The target, a response regulator from Bacteroidota, or possibly one domain of it: MNIYLVEDDSIYAEFIKKSLAQNQAYKISHFLSAEDALKSIKTGFPDAIIIDYKLPGMSGIELYESIKDKINDAHKVIMLSAIDDGNMVLSFIQKGVRDYVIKDENVIESLVAVLEGKDDDYLFN

The starting design, a 63-residue minibinder: MEDLSAEEYAEFRVELLEELRKKSSSAIYSELLRKVFRVSREKDEEEYKKAARKLIKEIEKLL

Here is the predicted structure of the unmutated complex.
């Protein structure tokens, strides 16, 4: 599974990358900016993309808007954010954000749950 | 709750999430929020209603 991680905090990105890479099937490419991720997407769309909502320059939501027409059911697109306020969360749902993971102490478990479709198994079986 | 419209579910969902955020651990809230997003993008109306009902019942048990 080829995974893009778009995160400007290099320390946090290394934590995510190393934690996910314990699964040898995950191949993680880290991008410090949305602009750099977009350049790579033009040459090949990843199986999954993890987008920090808060990015300098082009924001995470702007990156999502730029790629949403290329997304199909085989892709995982995860918005990663510290925001947990109900009104803000509703606004992200209204914008069509497909999956949302809070940057908390369980972030790795949450990311794996989305990547492996565990919520689908719970909700729709 | 069994025949909620998408709009009714959206309103009720936010209300439940705000109560859950106040009363539960961050881990429980994060898990349920993730499931809320998955339900919200389901395009099949019958699957949406079934999953929404299941999720609301789980949240209510925690409150």
């Amino acid at each position: 599974m080829n995974i893009y991680l778009v995160e400007d905090d290099s320390i946090y990105a290394e934590f995510i990358k190393k934690s996910l890479a314990q699964n040898q099937a995950y191949k993680i490419s880290h991008f410090l900016s949305a602009e750099d991720a977009l350049k790579s997407i033009k040459t090949g769309f990843p199986d999954a993309i993890i987008i920090d909502y808060k990015l300098p320059g082009m924001s995470g939501i702007e990156l999502y808007e730029s790629i949403k027409d290329k997304i199909n059911d085989a892709h995982k697109v995860i918005m990663l954010s510290a925001i947990d306020d109900g009104n803000m969360v509703l606004s992200f749902i209204q914008k069509g954000v497909r999956d949302y993971v809070i940057k908390d102490e369980n972030v790795i478990e949450s990311l794996v749950a989305v990547l492996e479709g565990k919520d689908d198994d719970y909700l729709f079986n | 709750m069994e025949d909620l419209s998408a709009e009714e579910y959206a309103e009720f969902r936010v209300e439940l999430l705000e109560e859950l955020r106040k009363k539960s651990s961050s881990a429980i809230y994060s898990e349920l929020l993730r499931k809320v997003f998955r339900v919200s993008r389901e395009k099949d109306e019958e699957e949406y209603k079934k999953a929404a009902r299941k999720l609301i019942k789980e949240i209510e048990k925690l409150l």

The site spans helices, a strand and loops of the target. Val89, Leu90, Phe92, Ile93, Val97, Tyr100 and Ile102 form a largely nonpolar patch. Asp84, Asp85, Asp104 and Glu105 supply one acidic region, and Asp99, Asp119 and Asp120 another, near a tail carrying Tyr122, Leu123 and Phe124. The binder meets this surface mainly with the second of its three helices. Below, residues numbered up to 63 are the binder's, and higher numbers are the target's.

All structures and binding outcomes here are computed predictions, with nothing measured in an assay. Each variant is made from the running best, initially the starting design.

Variant 1 has valine in place of both Leu33 and Arg41, in helix 2. Leu33 rests against target Val89, Tyr100 and Ile102, while Arg41 pairs with Asp99 and hydrogen-bonds to the Arg98 backbone. Evaluated for predicted binding, the call is strongly unfavorable. No reliable pose emerges. Valine is probably too short for either job, though the two effects cannot be separated.

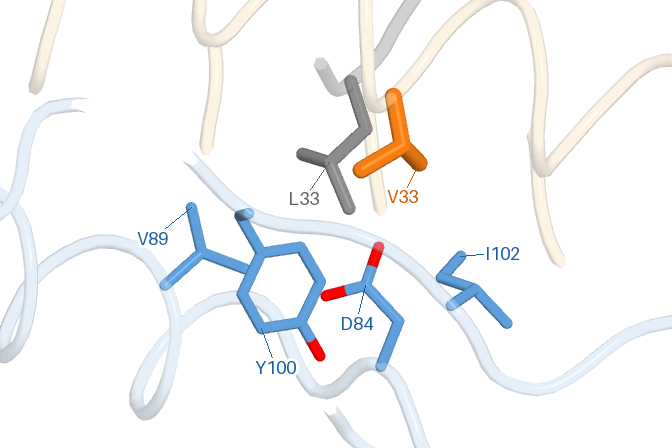
Valine (orange) in place of Leu33 (gray), with target Asp84, Val89, Tyr100 and Ile102 in blue. These views use one predicted model apiece and draw its polar contacts as dashes; some don't hold up in repeat predictions, and the text doesn't count them.

Variant 2 puts arginine in place of Ser26 and leucine in place of Val36, helix 2 residues that only graze target Asp104 and Ile93, respectively. Predicted verdict: a large loss. The binder's placement is uncertain, and such faint original contacts do not explain why.

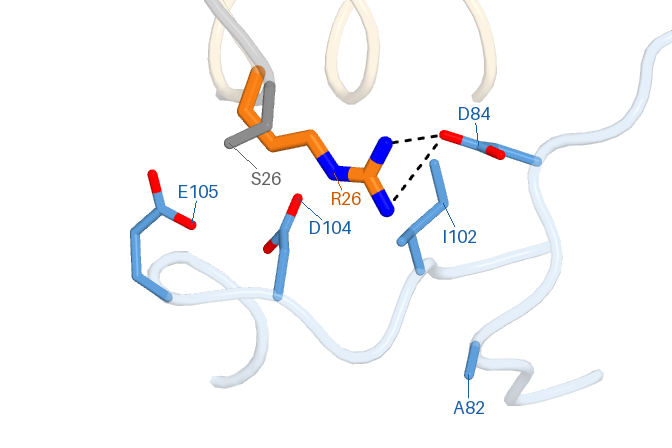
Arginine in place of Ser26, near target Asp84, Asp104 and Glu105.

Variant 3 has methionine in place of Glu42, a loop residue against target Phe124, and leucine in place of Glu58, which brushes Tyr122 from helix 3. It is predicted to fall far short of the running best. There is no dependable pose to inspect. Removing two negative charges might seem to suit an acidic target, and the contacts leave the result unexplained.

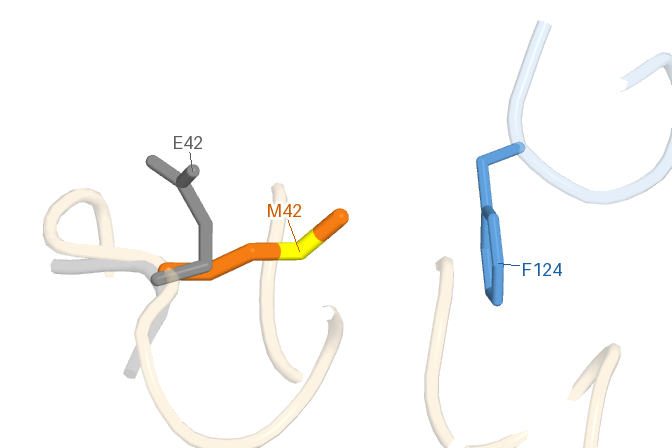
Methionine in place of Glu42, with target Phe124.

Variant 4 edits helix 2 with tryptophan in place of Leu33, valine in place of Phe37 and tyrosine in place of Ser40. Leu33 lies on the nonpolar patch, Ser40 skims target Ile93, and Phe37 nestles among Val89, Phe92, Ile93, Val97, Asp99 and Tyr100. The computed call is strongly unfavorable. The docking is unresolved. Shrinking the central side chain while enlarging its neighbors plausibly spoils the match in shape.

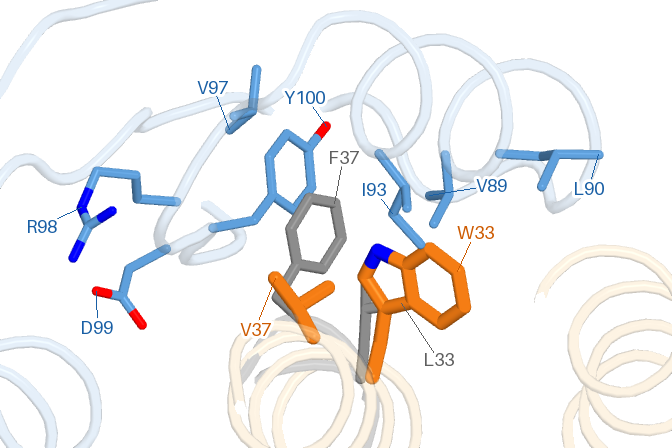
Tryptophan in place of Leu33 and valine in place of Phe37, overlaid on the earlier pose with target Val89, Ile93 and Tyr100.

Variant 5 carries tyrosine in place of Phe37, on the nonpolar patch, and asparagine in place of Glu47, which meets target Phe124 from helix 3. Modelled verdict: a large loss. No clear binding mode appears. Burying tyrosine's hydroxyl without a partner could be costly, although the second edit may also contribute.

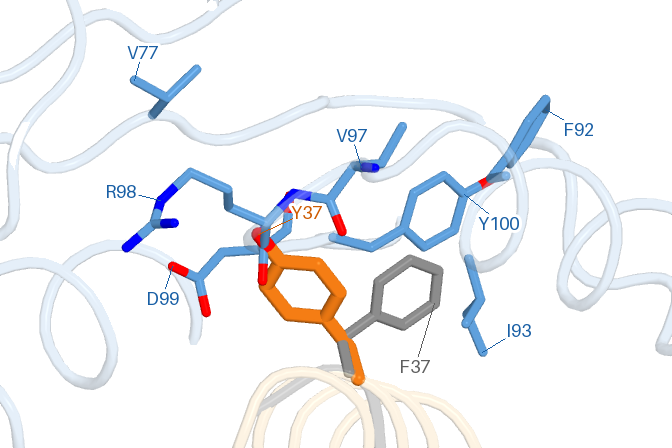
Tyrosine in place of Phe37, overlaid on the earlier pose with target Phe92, Ile93, Val97 and Tyr100.

Variant 6 has isoleucine in place of Arg34, tryptophan in place of Lys35 and leucine in place of the central Phe37. Both basic residues form salt bridges from helix 2 to target Asp119, and Arg34 also hydrogen-bonds to Ser110. The binder is expected to underperform the running best by far. Its position is undetermined, perhaps because two charge pairs and the aromatic ring disappear together.

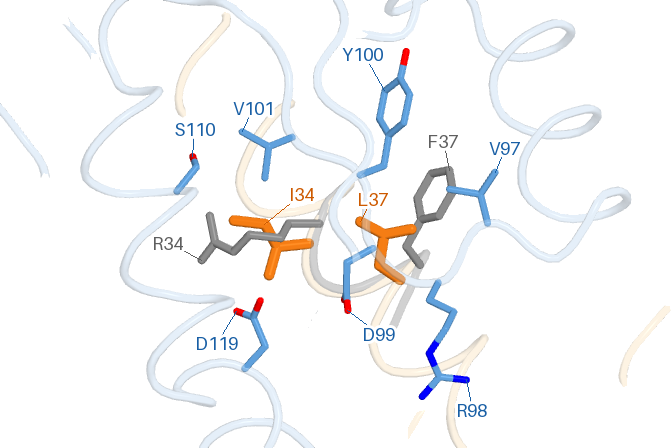
Leucine in place of Phe37 and isoleucine in place of Arg34, overlaid on the earlier pose with target Tyr100, Ser110 and Asp119.

Variant 7 puts lysine in place of Arg38 and methionine in place of Glu42. Both original residues touch target Phe124, and Arg38, in helix 2, also contacts Leu123 and pairs with Asp120. For predicted binding, the call is unfavorable. The pose is unreliable. Lysine keeps the charge but offers fewer hydrogen bonds than arginine, which may matter, as may the methionine shared with variant 3.

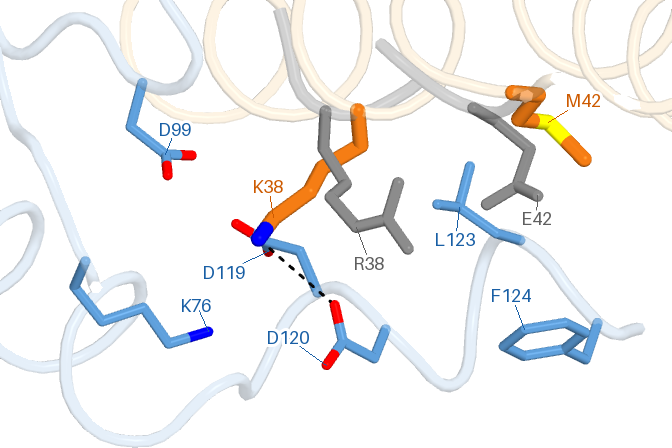
Lysine in place of Arg38 and methionine in place of Glu42, with target Asp120, Leu123 and Phe124.

Variant 8 has isoleucine in place of Arg38, phenylalanine in place of Val39 and methionine in place of Glu58. Arg38 pairs with target Asp120, its neighbor Val39 leans on Leu123, and Glu58 just reaches Tyr122. Computed verdict: a large loss. No settled complex results. Extra nonpolar bulk by the tail apparently does not make up for the salt bridge.

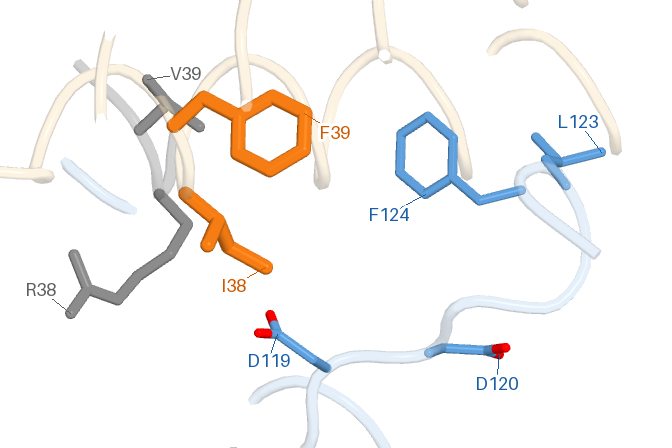
Isoleucine in place of Arg38 and phenylalanine in place of Val39, with target Asp120, Leu123 and Phe124.

Variant 9 places methionine in place of both Leu33 and Phe37, which share target Val89 and Tyr100. It is predicted to trail the running best by a wide margin. Its contacts cannot be assigned reliably. Methionine is nonpolar but flexible, so the patch may need a particular shape as well as hydrophobicity.

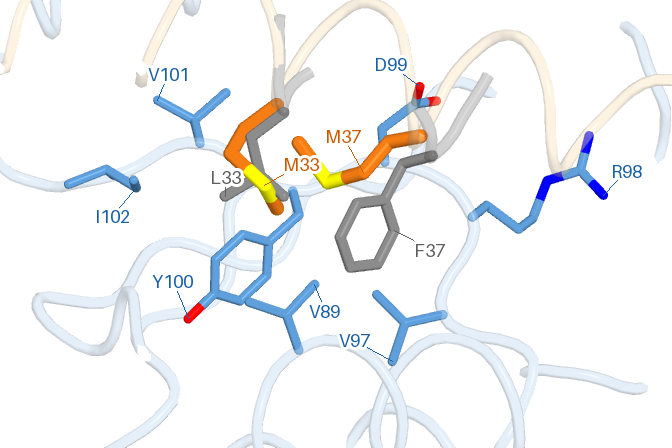
Methionine in place of Leu33 and Phe37, overlaid on the earlier pose with target Val89, Tyr100 and Ile102.

Variant 10 edits helix 1, with methionine in place of Arg13, which grazes target Ile93, and phenylalanine in place of Val14, which sits against Leu90. The modelled call is strongly unfavorable. The placement is unclear. A ring may crowd the space that valine fills, but that edit is not tested alone.

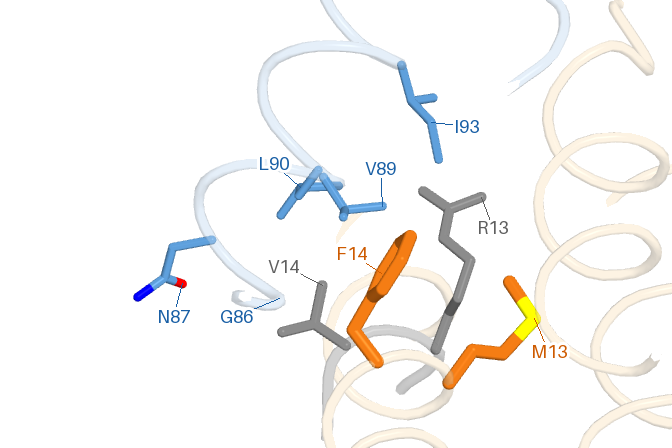
Phenylalanine in place of Val14 and methionine in place of Arg13, with target Gly86, Leu90 and Ile93.

Variant 11 has isoleucine in place of Ala27, asparagine in place of Tyr29 and glutamate in place of Arg34, all in helix 2. Ala27 brushes target Asn106, Tyr29 contacts Asp84 and Ile102, and Arg34 pairs with Asp119. Predicted verdict: a large loss. No trustworthy pose remains. Repulsion between the glutamate and Asp119 is one likely cost, and losing the tyrosine's packing another.

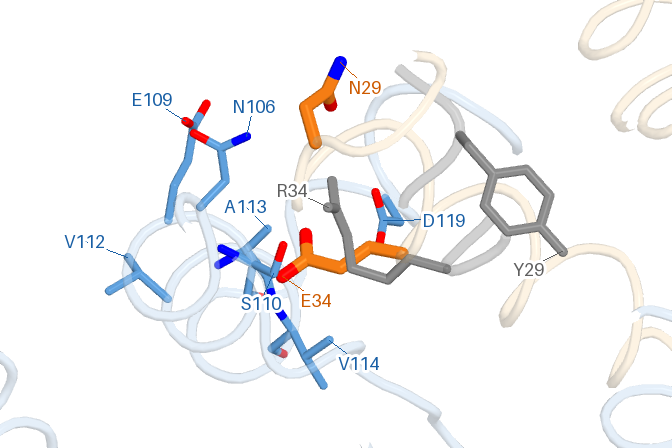
Glutamate in place of Arg34 and asparagine in place of Tyr29, overlaid on the earlier pose with target Asn106, Ser110 and Asp119.

Variant 12 carries tyrosine in place of Arg34, glycine in place of Lys35 and leucine in place of Lys54. Arg34 and Lys35 pair with target Asp119, while Lys54 hydrogen-bonds from helix 3 to the Tyr122 backbone. The binder is expected to do far worse than the running best. It finds no definite position. Three positive charges leave an acidic interface, and glycine may also loosen the helix.

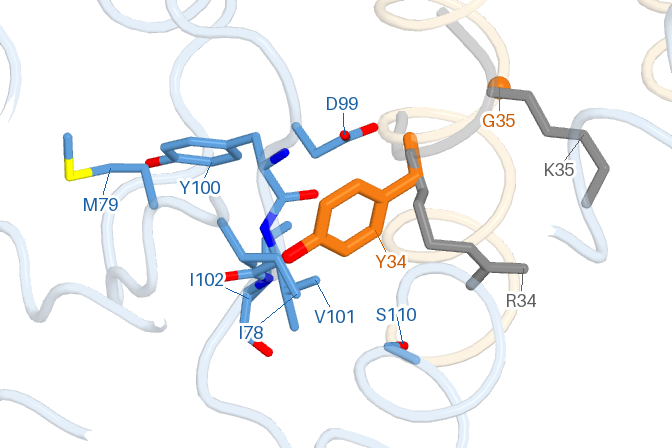
Tyrosine in place of Arg34 and glycine in place of Lys35, overlaid on the earlier pose with target Tyr100, Ile102 and Ser110.

Variant 13 has aspartate in place of Glu18, lysine in place of Arg21 and valine in place of Tyr29. In helix 1, Glu18 hydrogen-bonds to the target's Gly86 backbone and Arg21 touches Asp84. Tyr29 bonds to the Asp84 backbone and covers Ile102. The predicted call is strongly unfavorable. The docking is uncertain, possibly because the shorter aspartate and valine cannot maintain those backbone bonds.

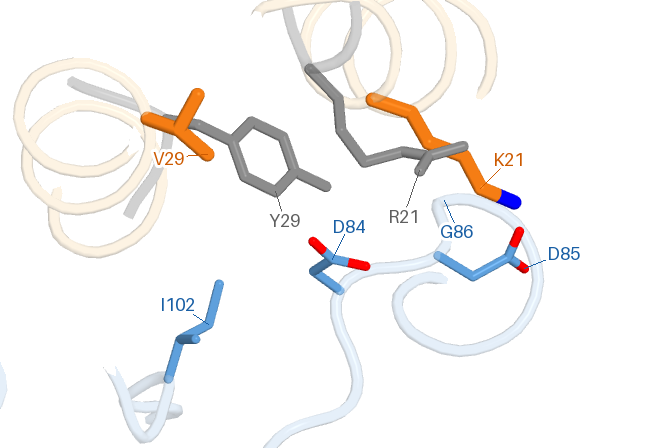
Lysine in place of Arg21 and valine in place of Tyr29, overlaid on the earlier pose with target Asp84, Gly86 and Ile102.

Variant 14 puts leucine in place of Arg13, at the fringe of target Ile93, and lysine in place of Arg34, which contacts Ser110, Ala113, Val114 and Asp119. Modelled verdict: a large loss. No pose is well supported. Charge alone may be insufficient at position 34, where arginine's broad, flat end can pack and hydrogen-bond at once.

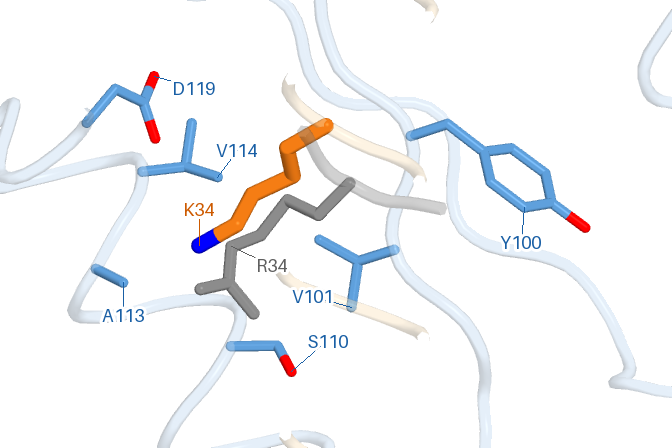
Lysine in place of Arg34, with target Ser110, Ala113, Val114 and Asp119.

Variant 15 has leucine in place of Arg13, asparagine in place of Ser30 and glutamate in place of Lys57. Arg13 grazes target Ile93, Ser30 in helix 2 touches Ile102 and hydrogen-bonds to Asp104, and Lys57 in helix 3 has no lasting target contact. The binder is predicted to outperform the running best, and all three edits carry forward.

Asn30 keeps the Asp104 bond without the Ile102 contact, while Leu13 and Glu57 make no consistent contact. Elsewhere, Ser26 and the Ala27 backbone gain hydrogen bonds to target Asn106, and Arg38 gains one to the Asp120 backbone. Tyr29 loses its bond to Asp84, and Arg34 its packing against Ser110 and Asp119. A small resettling of helix 2 may explain the gain, with no single edit identifiable as the cause. Since Leu13 is tolerated here, Lys34 becomes the likelier problem in variant 14.

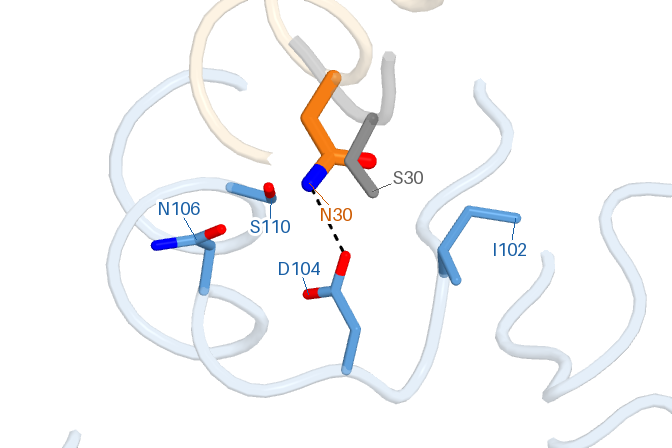
Asparagine in place of Ser30, with target Ile102, Asp104, Asn106 and Ser110.

Variant 16 carries lysine in place of Arg21 and arginine in place of Ser26. In the running best, Arg21 forms a salt bridge with target Asp84, and Ser26 hydrogen-bonds to Glu105 and Asn106. Evaluated for predicted binding, the call is strongly favorable, and this becomes the running best.

Lys21 retains the salt bridge and adds a hydrogen bond to the Asp84 backbone. Arg26 bridges to both Asp84 and Asp104 and lies against Glu105. Elsewhere, Arg41 regains its bond to the Arg98 backbone and Glu18 no longer sits close to the like-charged Asp85, although Arg38 loses its salt bridge to Asp120. Better charge pairing with the acidic loops is the likely benefit. Both edits appear earlier in losing variants, 2 and 13, so their companions there or the different background probably account for the contrast.

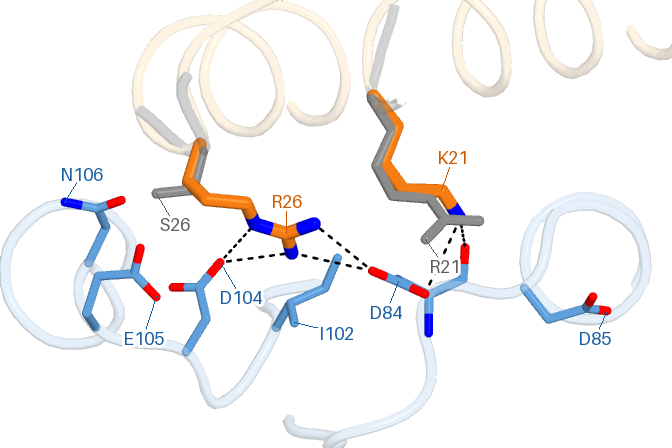
Arginine in place of Ser26 and lysine in place of Arg21, with target Asp84, Asp104 and Glu105.

Variant 17 has glycine in place of Arg38, glutamate in place of Lys54 and glutamine in place of Leu55. Arg38 now lies along target Asp119 and Asp120, while in helix 3 Lys54 meets Leu123 and Leu55 meets Tyr122. Computed verdict: a large loss. The complex is poorly defined. The edits probably weaken packing around the tail while making the binder more negative near an acidic surface.

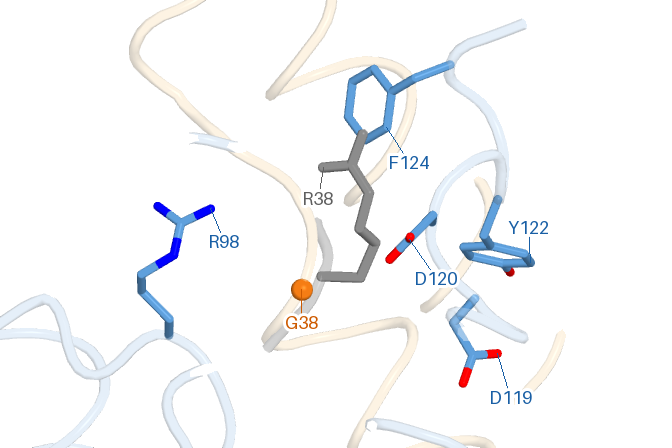
Glycine in place of Arg38, overlaid on the earlier pose with target Asp119, Asp120 and Tyr122.

Variant 18 puts aspartate in place of Asn30, glutamate in place of Ser40 and methionine in place of Arg41. Asn30 bonds to target Asp104, Ser40 skims Ile93, and Arg41 now pairs with both Asp99 and Asp120. The binder is predicted to underperform the running best by far. It cannot be placed with confidence. Aspartate would likely repel Asp104, and methionine cannot form the salt bridges.

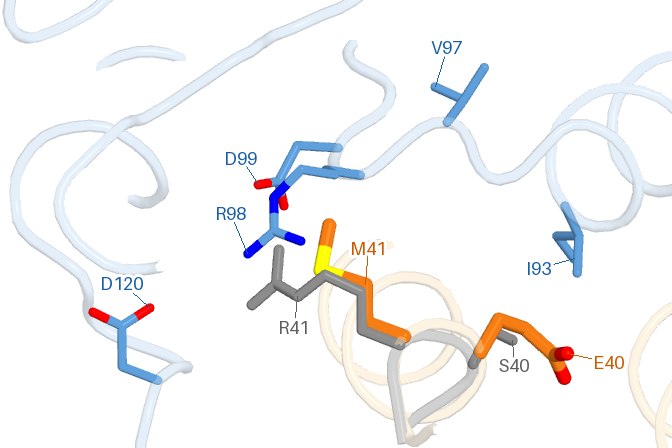
Methionine in place of Arg41 and glutamate in place of Ser40, overlaid on the earlier pose with target Ile93, Asp99 and Asp120.

Variant 19 has alanine in place of Leu33, which rests on target Ile102, and histidine in place of Arg38, which contacts Asp119 and Asp120. The modelled call is strongly unfavorable. The binder adopts a different pose, with Ala33 against Gly86 and Val89 and His38 against Phe124. The longer original side chains may help hold helix 2 in register.

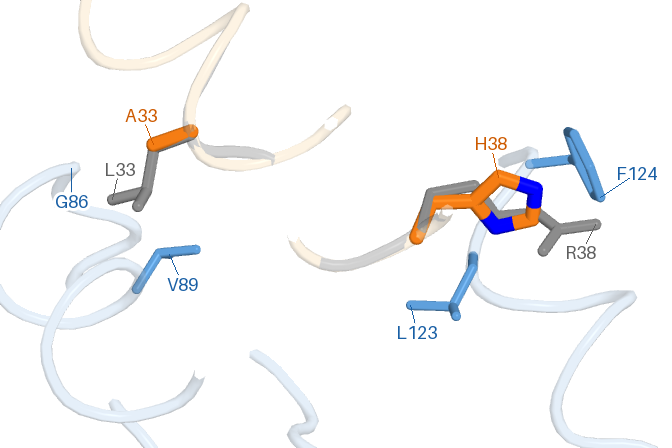
Histidine in place of Arg38 and alanine in place of Leu33, with the earlier binder overlaid on the new pose beside target Gly86, Val89 and Phe124.

The overall best is variant 16, predicted to be far better than the start. Its changed residues are Leu13, Lys21, Arg26, Asn30 and Glu57.

Its sequence: MEDLSAEEYAEFLVELLEELKKKSSRAIYNELLRKVFRVSREKDEEEYKKAARKLIEEIEKLL

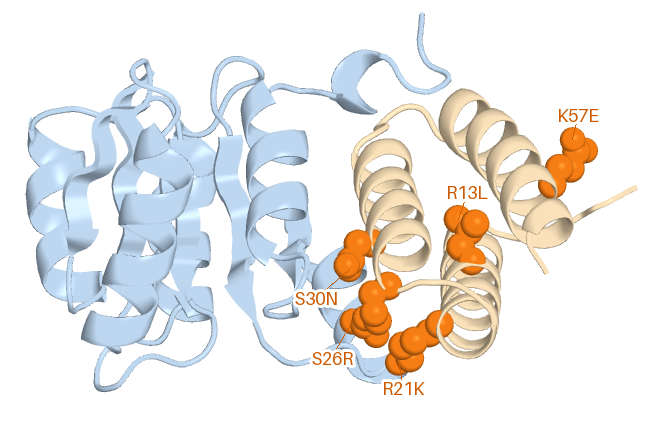
The whole final complex, with the target pale blue, the binder pale orange and the side chains that differ from the start as orange spheres.

The predictions favor a helix with a closely fitted nonpolar center and positive charge on either side. Binder Phe37 occupies the patch around target Val89, Phe92, Ile93 and Tyr100, while Tyr29 and Leu33 cover Ile102. Val14 adds a compact contact with Leu90, and Val39, Ala51, Lys54 and Leu55 hold the tail at Tyr122 and Leu123.

At the acidic loops, the favored combination is Lys21 and Arg26 reaching target Asp84, with Arg26 and a neutral hydrogen-bonding side chain at position 30 engaging Asp104. Glu18 supplies a bond to the Gly86 backbone. At the other acidic region, the predictions favor arginines at 34, 38 and 41, facing Asp119, Asp120 and Asp99.

They disfavor reshaping Leu33 or Phe37, adding acids opposite the target's aspartates, and replacing those three arginines, even with lysine where it is tried. Every variant combines edits, so these preferences are inferences, firmest at positions 33, 34, 37 and 38, where several different replacements all accompany weaker predicted binding.